# Swapping antibody residues against a Pseudomonas DUF3305 protein

The surface this antibody Fv covers is a stretch of beta strands and neighbouring loops, where acidic, basic and hydrophobic side chains mingle. It belongs to a DUF3305 domain-containing protein from Pseudomonas.

Target sequence: MKKLEFELQPLRVPSDWTITINNLYEIELTPETAHWFSSSVLLGGARQSTGYCFDSRVEPEGDPKGEFVVEFLTIKYDRKGEPIGDSAKTLEIFRTTCKKKYIEKIEQYMREN

Starting design: VH: QVQLQESGPGLVKPSETLSLTCTVSGFSISIYKLHWVRQAPGKGLEWLGVIYYMGFAFYNTPFTSRLTISVDTSKNQFSLKLSSVTAADTAVYYCARQDKAYLGHWGQGTLVTVSS VL: EIVLTQSPDFQSVTPKEKVTITCRASQSVGRTLHWYQQKPDQSPKLLIKHASILASGIPSRFSGSGSGTDFTLTINSLEAEDAATYYCQQHYKLPLTFGQGTKLEIK

Backbone model:
């Protein structure tokens, strides 16, 4: 059996946003699927031209009643395109138990920034 | 098995730069957030900073002018540089891997003494 | 910055007794509060994650409870090997902060 039985969750990703880590599948969080949400990073992305990025996970790991947690950030890049380490700022930490709201929040963030 | 191991000089002179490397095995650092934590002799744990897999870091406020955390994905290593050290920087330094929102795996720690 | 205050700082305890350690946060951290055990000359070891979930390999005599600002670590029927320093730690937001520690000794 192939290890990739499920498709990745379709996302509306604006141009020049990069999805840096994608472990988000097109499944709901249930007792049967909880291990598919156990990755340290579930979905992460960045738009280098603006410095906006995000990082997300489910807490607790592997919990079918887990909460999706998204950290929204800004960072600055040097002229070589490398992140400037001490420039990062957290804009918002968003929490929801609803996968649909989690996706909508990330898509809205990518659209507006 | 997941392992983290700190390495570097155990003695650093005042005003110089403390430099440590954490070598990891059993996982790829390109998909984890990685932390440095220190503990002065007889004292509690002090968080220094984290580097995100995207290559940027957050530093604890007292260290923003002196601390650099960096990653070398090709060597599965990340490092700490702390400039302008004083005796107050004498501590055991730990590297740790973030698992979700907790520090699930720690190195064994390395003592760095700042002394003339 | 979120300050975590533990109580007590130190406790001398007899084996088989119940031990309770508290951690109070200066502002709500939800359930993103973890406990670590550190034995002498060792690195910290994750004990309880997300306020109440035992880490892998941790004996069931350990338990955690709480949410928001008030958290409790309980050791039911203390064993000699539990002599250690215990730290709470929040990861609700950066900077990460630890409690000052609670040292347990066997008497």

All structures and binding outcomes here are computational estimates, and none has been measured. HC and LC mark the binder's heavy and light chains, each numbered sequentially rather than by an antibody scheme. Every variant is built on, and compared with, the best design so far: the incumbent.

## 1. HC methionine 54 to serine

Q: Should swapping HC methionine 54 to serine make binding worse?

A: Yes, it is predicted to be far worse. In CDR-H2, HC Met54 rests against target Thr20. With serine, no reliable bound structure emerges, perhaps because a short polar group cannot replace methionine's hydrophobic reach.

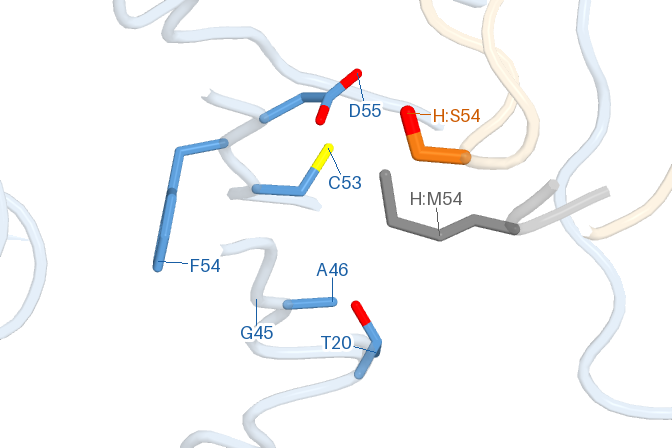
HC methionine 54 to serine near target Thr20 and Cys53, with the old side chain gray, the new one orange and target residues blue. Each close-up shows one of several predicted models, with close polar atoms joined by dashes; the text goes by what most predictions agree on, which may be fewer bonds.

## 2. LC histidine 50 to leucine

Q: Is LC histidine 50 to leucine affinity-enhancing, affinity-reducing or neutral?

A: Strongly affinity-reducing, as modelled. LC His50, in CDR-L2, lies against target Glu59 and Pro60. The leucine variant cannot be placed with confidence, but a purely hydrophobic group plausibly suits this acidic edge poorly.

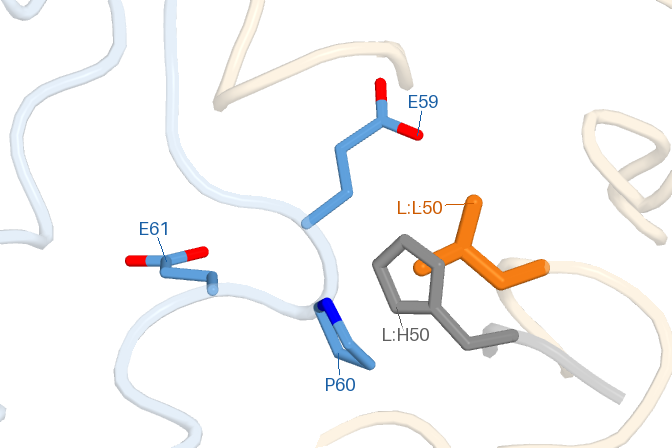
LC histidine 50 to leucine, beside target Glu59, Pro60 and Glu61.

## 3. LC leucine 94 to arginine

Q: Does LC leucine 94 to arginine affect binding?

A: It seems to: predicted binding improves, and this variant becomes the incumbent. Leucine at this CDR-L3 position only grazes target Glu71. Arginine forms a salt bridge with it and a hydrogen bond to target Thr90, while HC Lys100 gains contact with target Ser40. A long, positive side chain apparently makes better use of the nearby carboxylate.

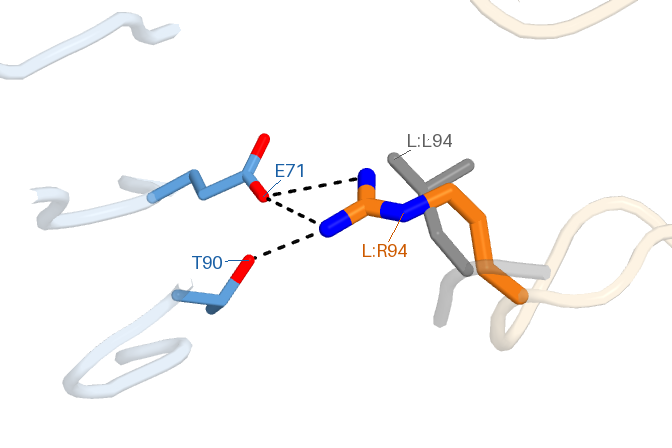
LC leucine 94 to arginine, with target Glu71 and Thr90.

## 4. HC tyrosine 52 to lysine

Q: Would HC tyrosine 52 to lysine count as affinity-maturing?

A: No, it sharply erodes computed affinity. HC Tyr52, in CDR-H2, leans on target Glu71 and hydrogen-bonds to it. Lysine could pair with that acid in principle, yet yields no trustworthy complex, suggesting that charge cannot replace the ring.

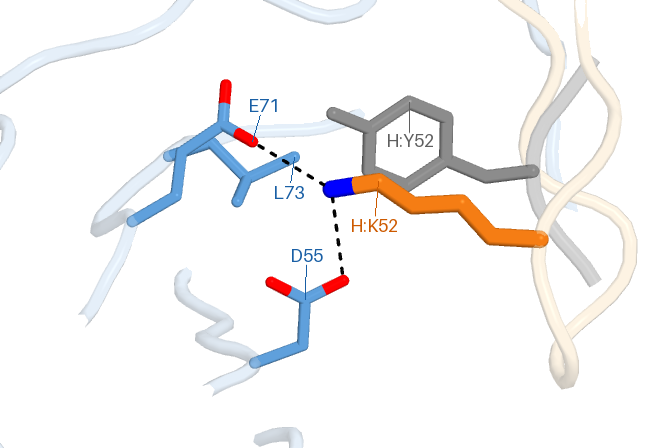
HC tyrosine 52 to lysine, among target Asp55, Glu71 and Leu73.

## 5. HC lysine 33 to tyrosine

Q: Does HC lysine 33 to tyrosine cost us anything?

A: Yes, a large loss of binding is predicted. HC Lys33, in CDR-H1, makes a salt bridge with target Asp55 despite the like charge of target Arg57 nearby. Tyrosine leaves the binding geometry uncertain; losing the bridge probably outweighs any relief from repulsion.

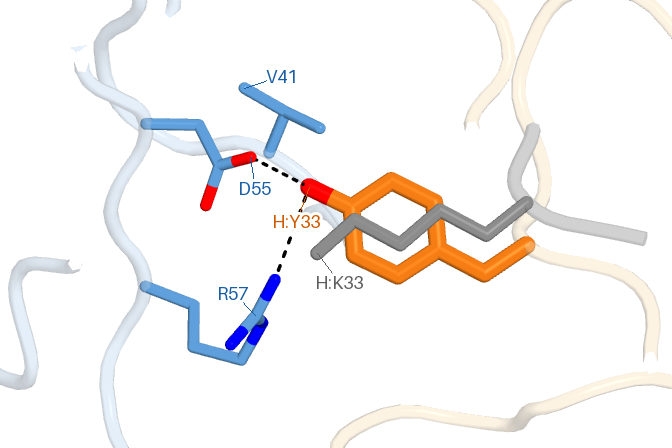
HC lysine 33 to tyrosine, near target Val41, Asp55 and Arg57.

## 6. HC tyrosine 53 to arginine

Q: Suppose we swap HC tyrosine 53 to arginine. What happens?

A: Binding is expected to weaken. This CDR-H2 tyrosine nestles against target Ile21, Val41 and Asp55, hydrogen-bonding to the last. Arginine keeps both hydrophobic contacts, forms a salt bridge with target Asp55 and hydrogen-bonds to target Thr20; HC Lys33 also gains a bridge to target Glu71. These contacts do not explain the decline, though the ring may simply fit better.

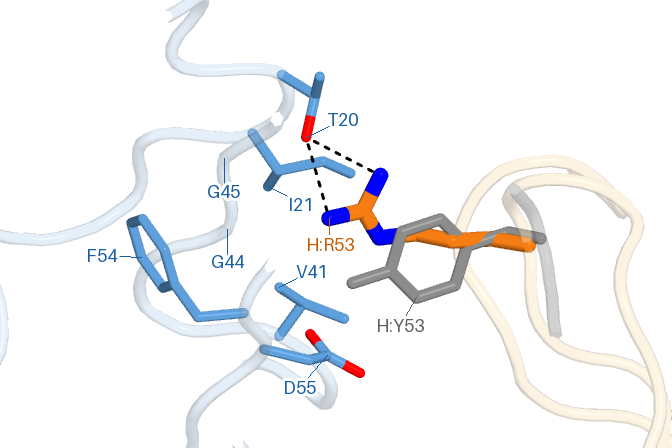
HC tyrosine 53 to arginine, with target Thr20, Ile21, Val41 and Asp55.

## 7. HC glycine 55 to leucine

Q: Should HC glycine 55 to leucine give a poorer binder than the incumbent?

A: No, predicted binding is about the same, and glycine stays. Either residue at this CDR-H2 position merely brushes target Pro83 and Gly85, so the extra bulk seems to find little to hold. HC Tyr52 also stops packing against target Glu71.

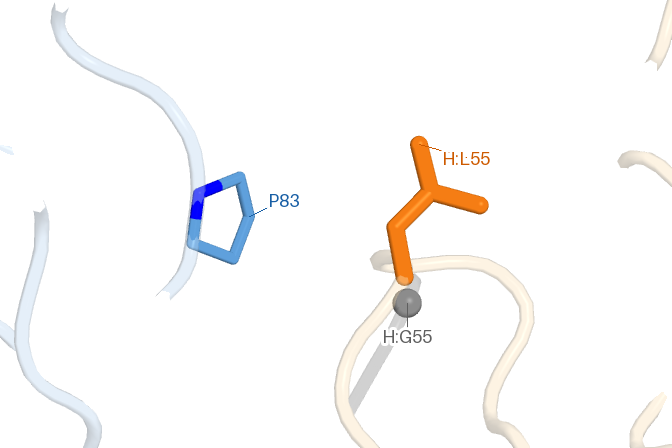
HC glycine 55 to leucine, beside target Pro83.

## 8. LC histidine 50 to glutamine

Q: How should we classify LC histidine 50 to glutamine?

A: Neutral for computed affinity, so histidine stays. Glutamine preserves the incumbent's contact with target Pro60 and adds a hydrogen bond to target Glu59. Target Ser40 gains a backbone hydrogen bond with HC Gln98 but loses packing with HC Lys100. Set beside leucine, this suggests that polarity matters here.

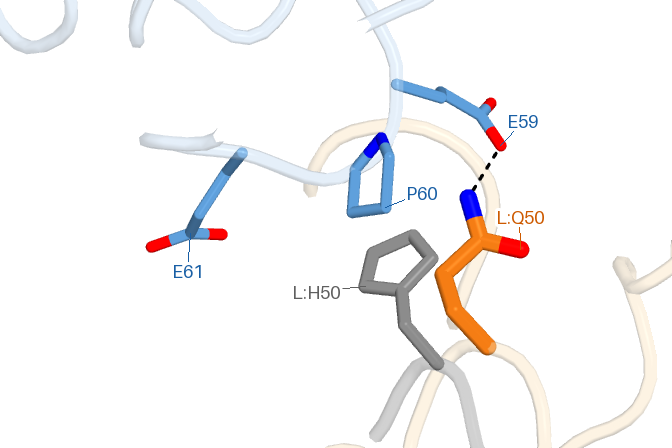
LC histidine 50 to glutamine, with target Glu59, Pro60 and Glu61.

## 9. HC tyrosine 52 to asparagine

Q: Does HC tyrosine 52 to asparagine change how the antibody binds?

A: It seems to: modelled binding weakens greatly. No dependable structure shows what becomes of the contacts with target Glu71. Asparagine, like lysine, can donate hydrogen bonds, which again points to the missing ring.

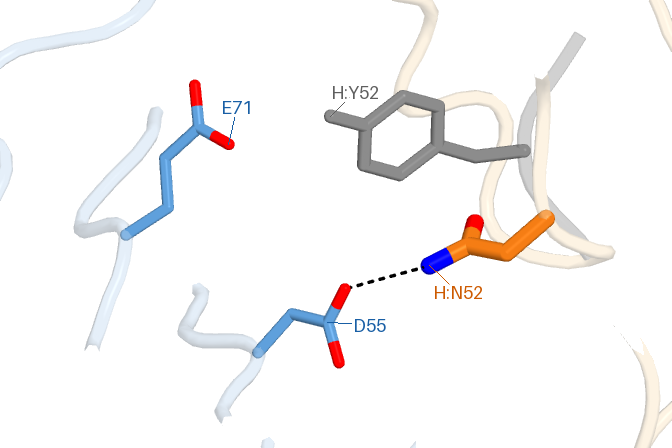
HC tyrosine 52 to asparagine, near target Asp55 and Glu71.

## 10. HC alanine 101 to arginine

Q: Is HC alanine 101 to arginine an affinity-maturing swap?

A: No, predicted affinity falls steeply. HC Ala101, in CDR-H3, sits against target Glu59. Arginine offers the opposite charge but produces no convincing bound arrangement. It may be too bulky, or be repelled by target Arg57 and Arg95.

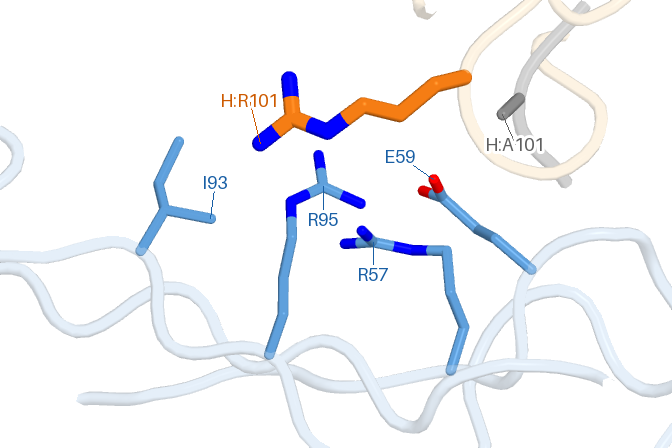
HC alanine 101 to arginine, among target Arg57, Glu59, Ile93 and Arg95.

## 11. HC alanine 57 to valine

Q: Is there a cost to swapping HC alanine 57 to valine?

A: Yes, computed binding drops. The backbone-to-backbone hydrogen bond between this CDR-H2 position and target Gly85 survives, and valine adds packing there. However, HC Met54 loses its contact with target Cys53, so the branched side chain may nudge the loop out of position.

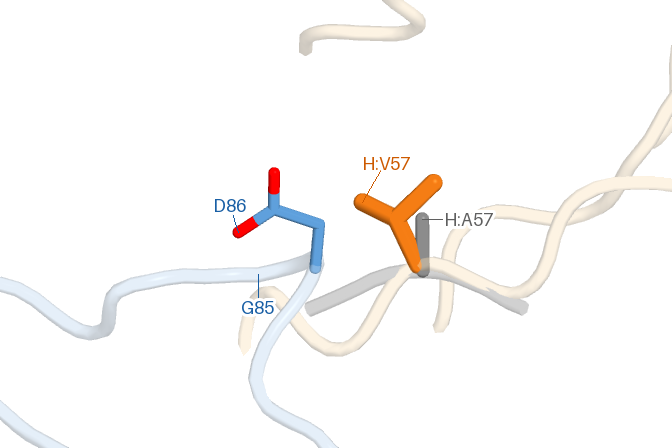
HC alanine 57 to valine, beside target Gly85 and Asp86.

## 12. HC tyrosine 52 to phenylalanine

Q: What happens if we swap HC tyrosine 52 to phenylalanine?

A: Binding is expected to improve, making this the new incumbent. Without its hydroxyl, the ring gives up its hydrogen bond and packing with target Glu71 and settles against target Asp55. Target Ser40 again trades packing with HC Lys100 for a backbone hydrogen bond with HC Gln98. Together with lysine and asparagine, this suggests the ring matters and the hydroxyl is dispensable, perhaps because LC Arg94 already partners target Glu71.

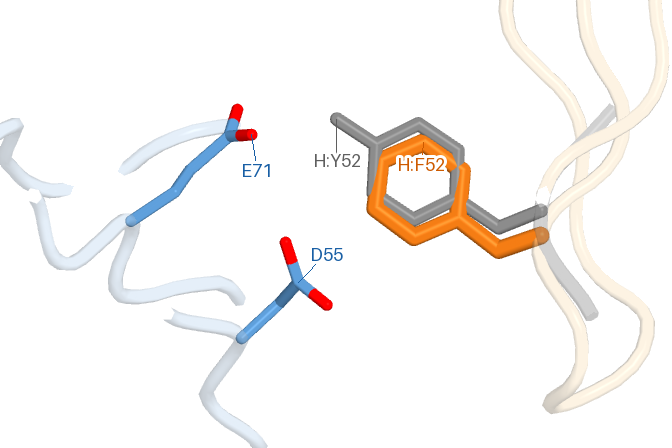
HC tyrosine 52 to phenylalanine, with target Asp55 and Glu71.

## 13. HC tyrosine 102 to valine

Q: Should we expect worse binding from HC tyrosine 102 to valine?

A: Yes, it is predicted to trail the incumbent. HC Tyr102, in CDR-H3, hydrogen-bonds to target Glu61. Valine makes no lasting target contact, presumably because it lacks both the reach and the hydroxyl.

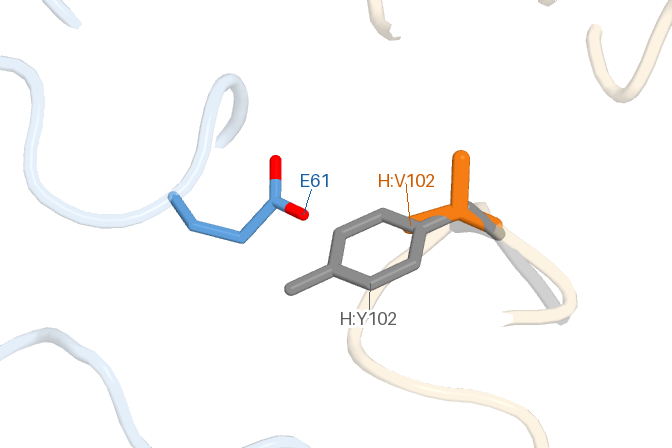
HC tyrosine 102 to valine, near target Glu61.

## 14. HC lysine 100 to asparagine

Q: Does HC lysine 100 to asparagine enhance affinity, reduce it or leave it alone?

A: It greatly enhances predicted affinity, and this variant takes over as incumbent. The CDR-H3 lysine hydrogen-bonds to the backbone of target Phe37, Ser39 and Val58, and touches target Ser38, Ser39 and Glu61. Asparagine keeps only the target Val58 and Glu61 contacts and an existing backbone hydrogen bond to target Ser40.

Its neighbours gain, however. HC Tyr102 now presses against target Glu61, while LC His50 hydrogen-bonds to that residue and meets target Glu59. The shorter side chain may let both chains close in on this acidic edge.

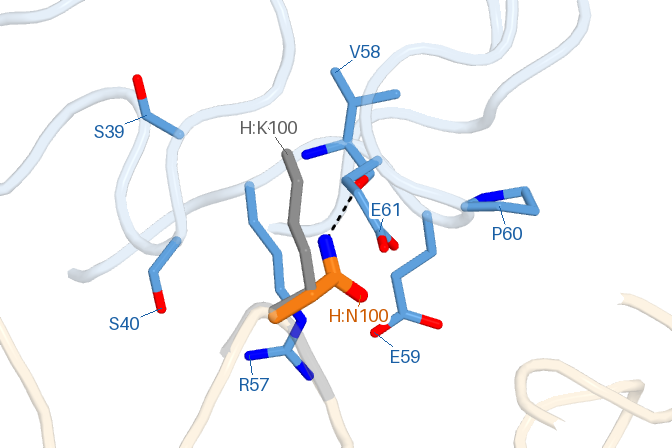
HC lysine 100 to asparagine, among target Ser40, Val58, Glu59 and Glu61.

## 15. HC asparagine 100 to glutamine

Q: Does HC asparagine 100 to glutamine make a difference?

A: It appears to: modelled binding weakens, so asparagine stays. One methylene longer, glutamine hydrogen-bonds to the backbone of target Ser38 and Ser39, giving up the bonds to target Ser40 and Val58. It touches target Arg57 as well as Glu61, but LC His50 loses its hydrogen bond to the latter. Where the amide lands seems to matter.

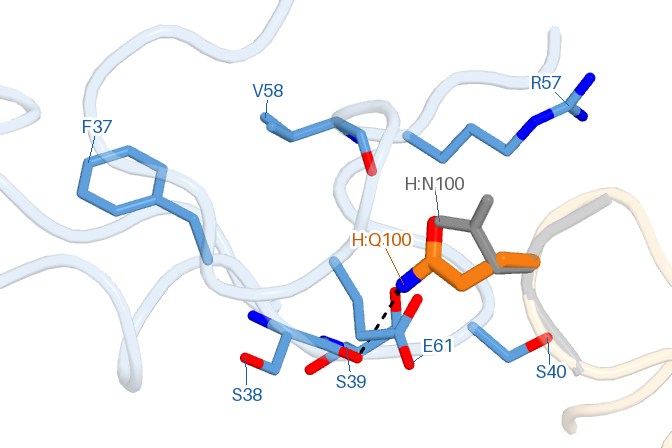
HC asparagine 100 to glutamine, with target Ser38, Ser39, Arg57 and Glu61.

## What this target wants from a binder

The best design is variant 14, combining LC leucine 94 to arginine, HC tyrosine 52 to phenylalanine and HC lysine 100 to asparagine. It is predicted to bind far better than the start, with a confidently modelled interface.

Final design: VH: QVQLQESGPGLVKPSETLSLTCTVSGFSISIYKLHWVRQAPGKGLEWLGVIFYMGFAFYNTPFTSRLTISVDTSKNQFSLKLSSVTAADTAVYYCARQDNAYLGHWGQGTLVTVSS VL: EIVLTQSPDFQSVTPKEKVTITCRASQSVGRTLHWYQQKPDQSPKLLIKHASILASGIPSRFSGSGSGTDFTLTINSLEAEDAATYYCQQHYKRPLTFGQGTKLEIK

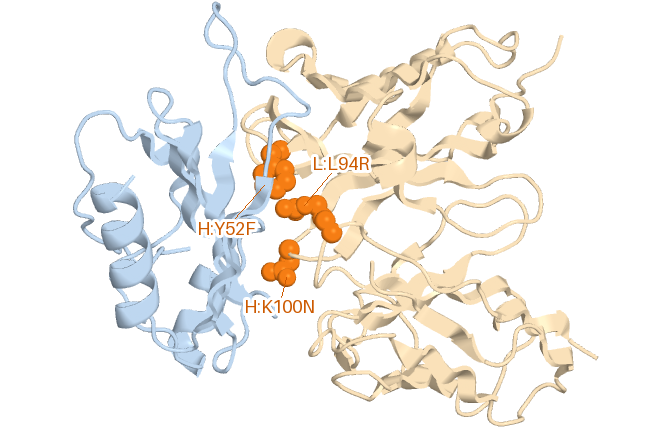
The whole final complex, with the target pale blue, the binder pale orange and side chains that differ from the start as orange spheres.

Around target Asp55 and Glu71, the predictions favor two positive partners, HC Lys33 and LC Arg94, alongside the aromatic rings of HC Phe52 and HC Tyr53. They also favor the long, hydrophobic HC Met54. HC Phe56 and HC Phe58 cover target Leu73 and Ala88, though no variant tests them.

Along target Glu59 to Glu61, they favor hydrogen-bonding side chains of suitable length: the compact HC Asn100, the longer HC Tyr102, and histidine or glutamine at LC position 50.

They argue against enlarging HC Ala57 to valine or HC Ala101 to arginine, placing leucine at LC position 50, or trading the rings at HC positions 52 and 53 for positive charges. On this surface, a nearby acid seems to reward a basic side chain only where its shape also fits.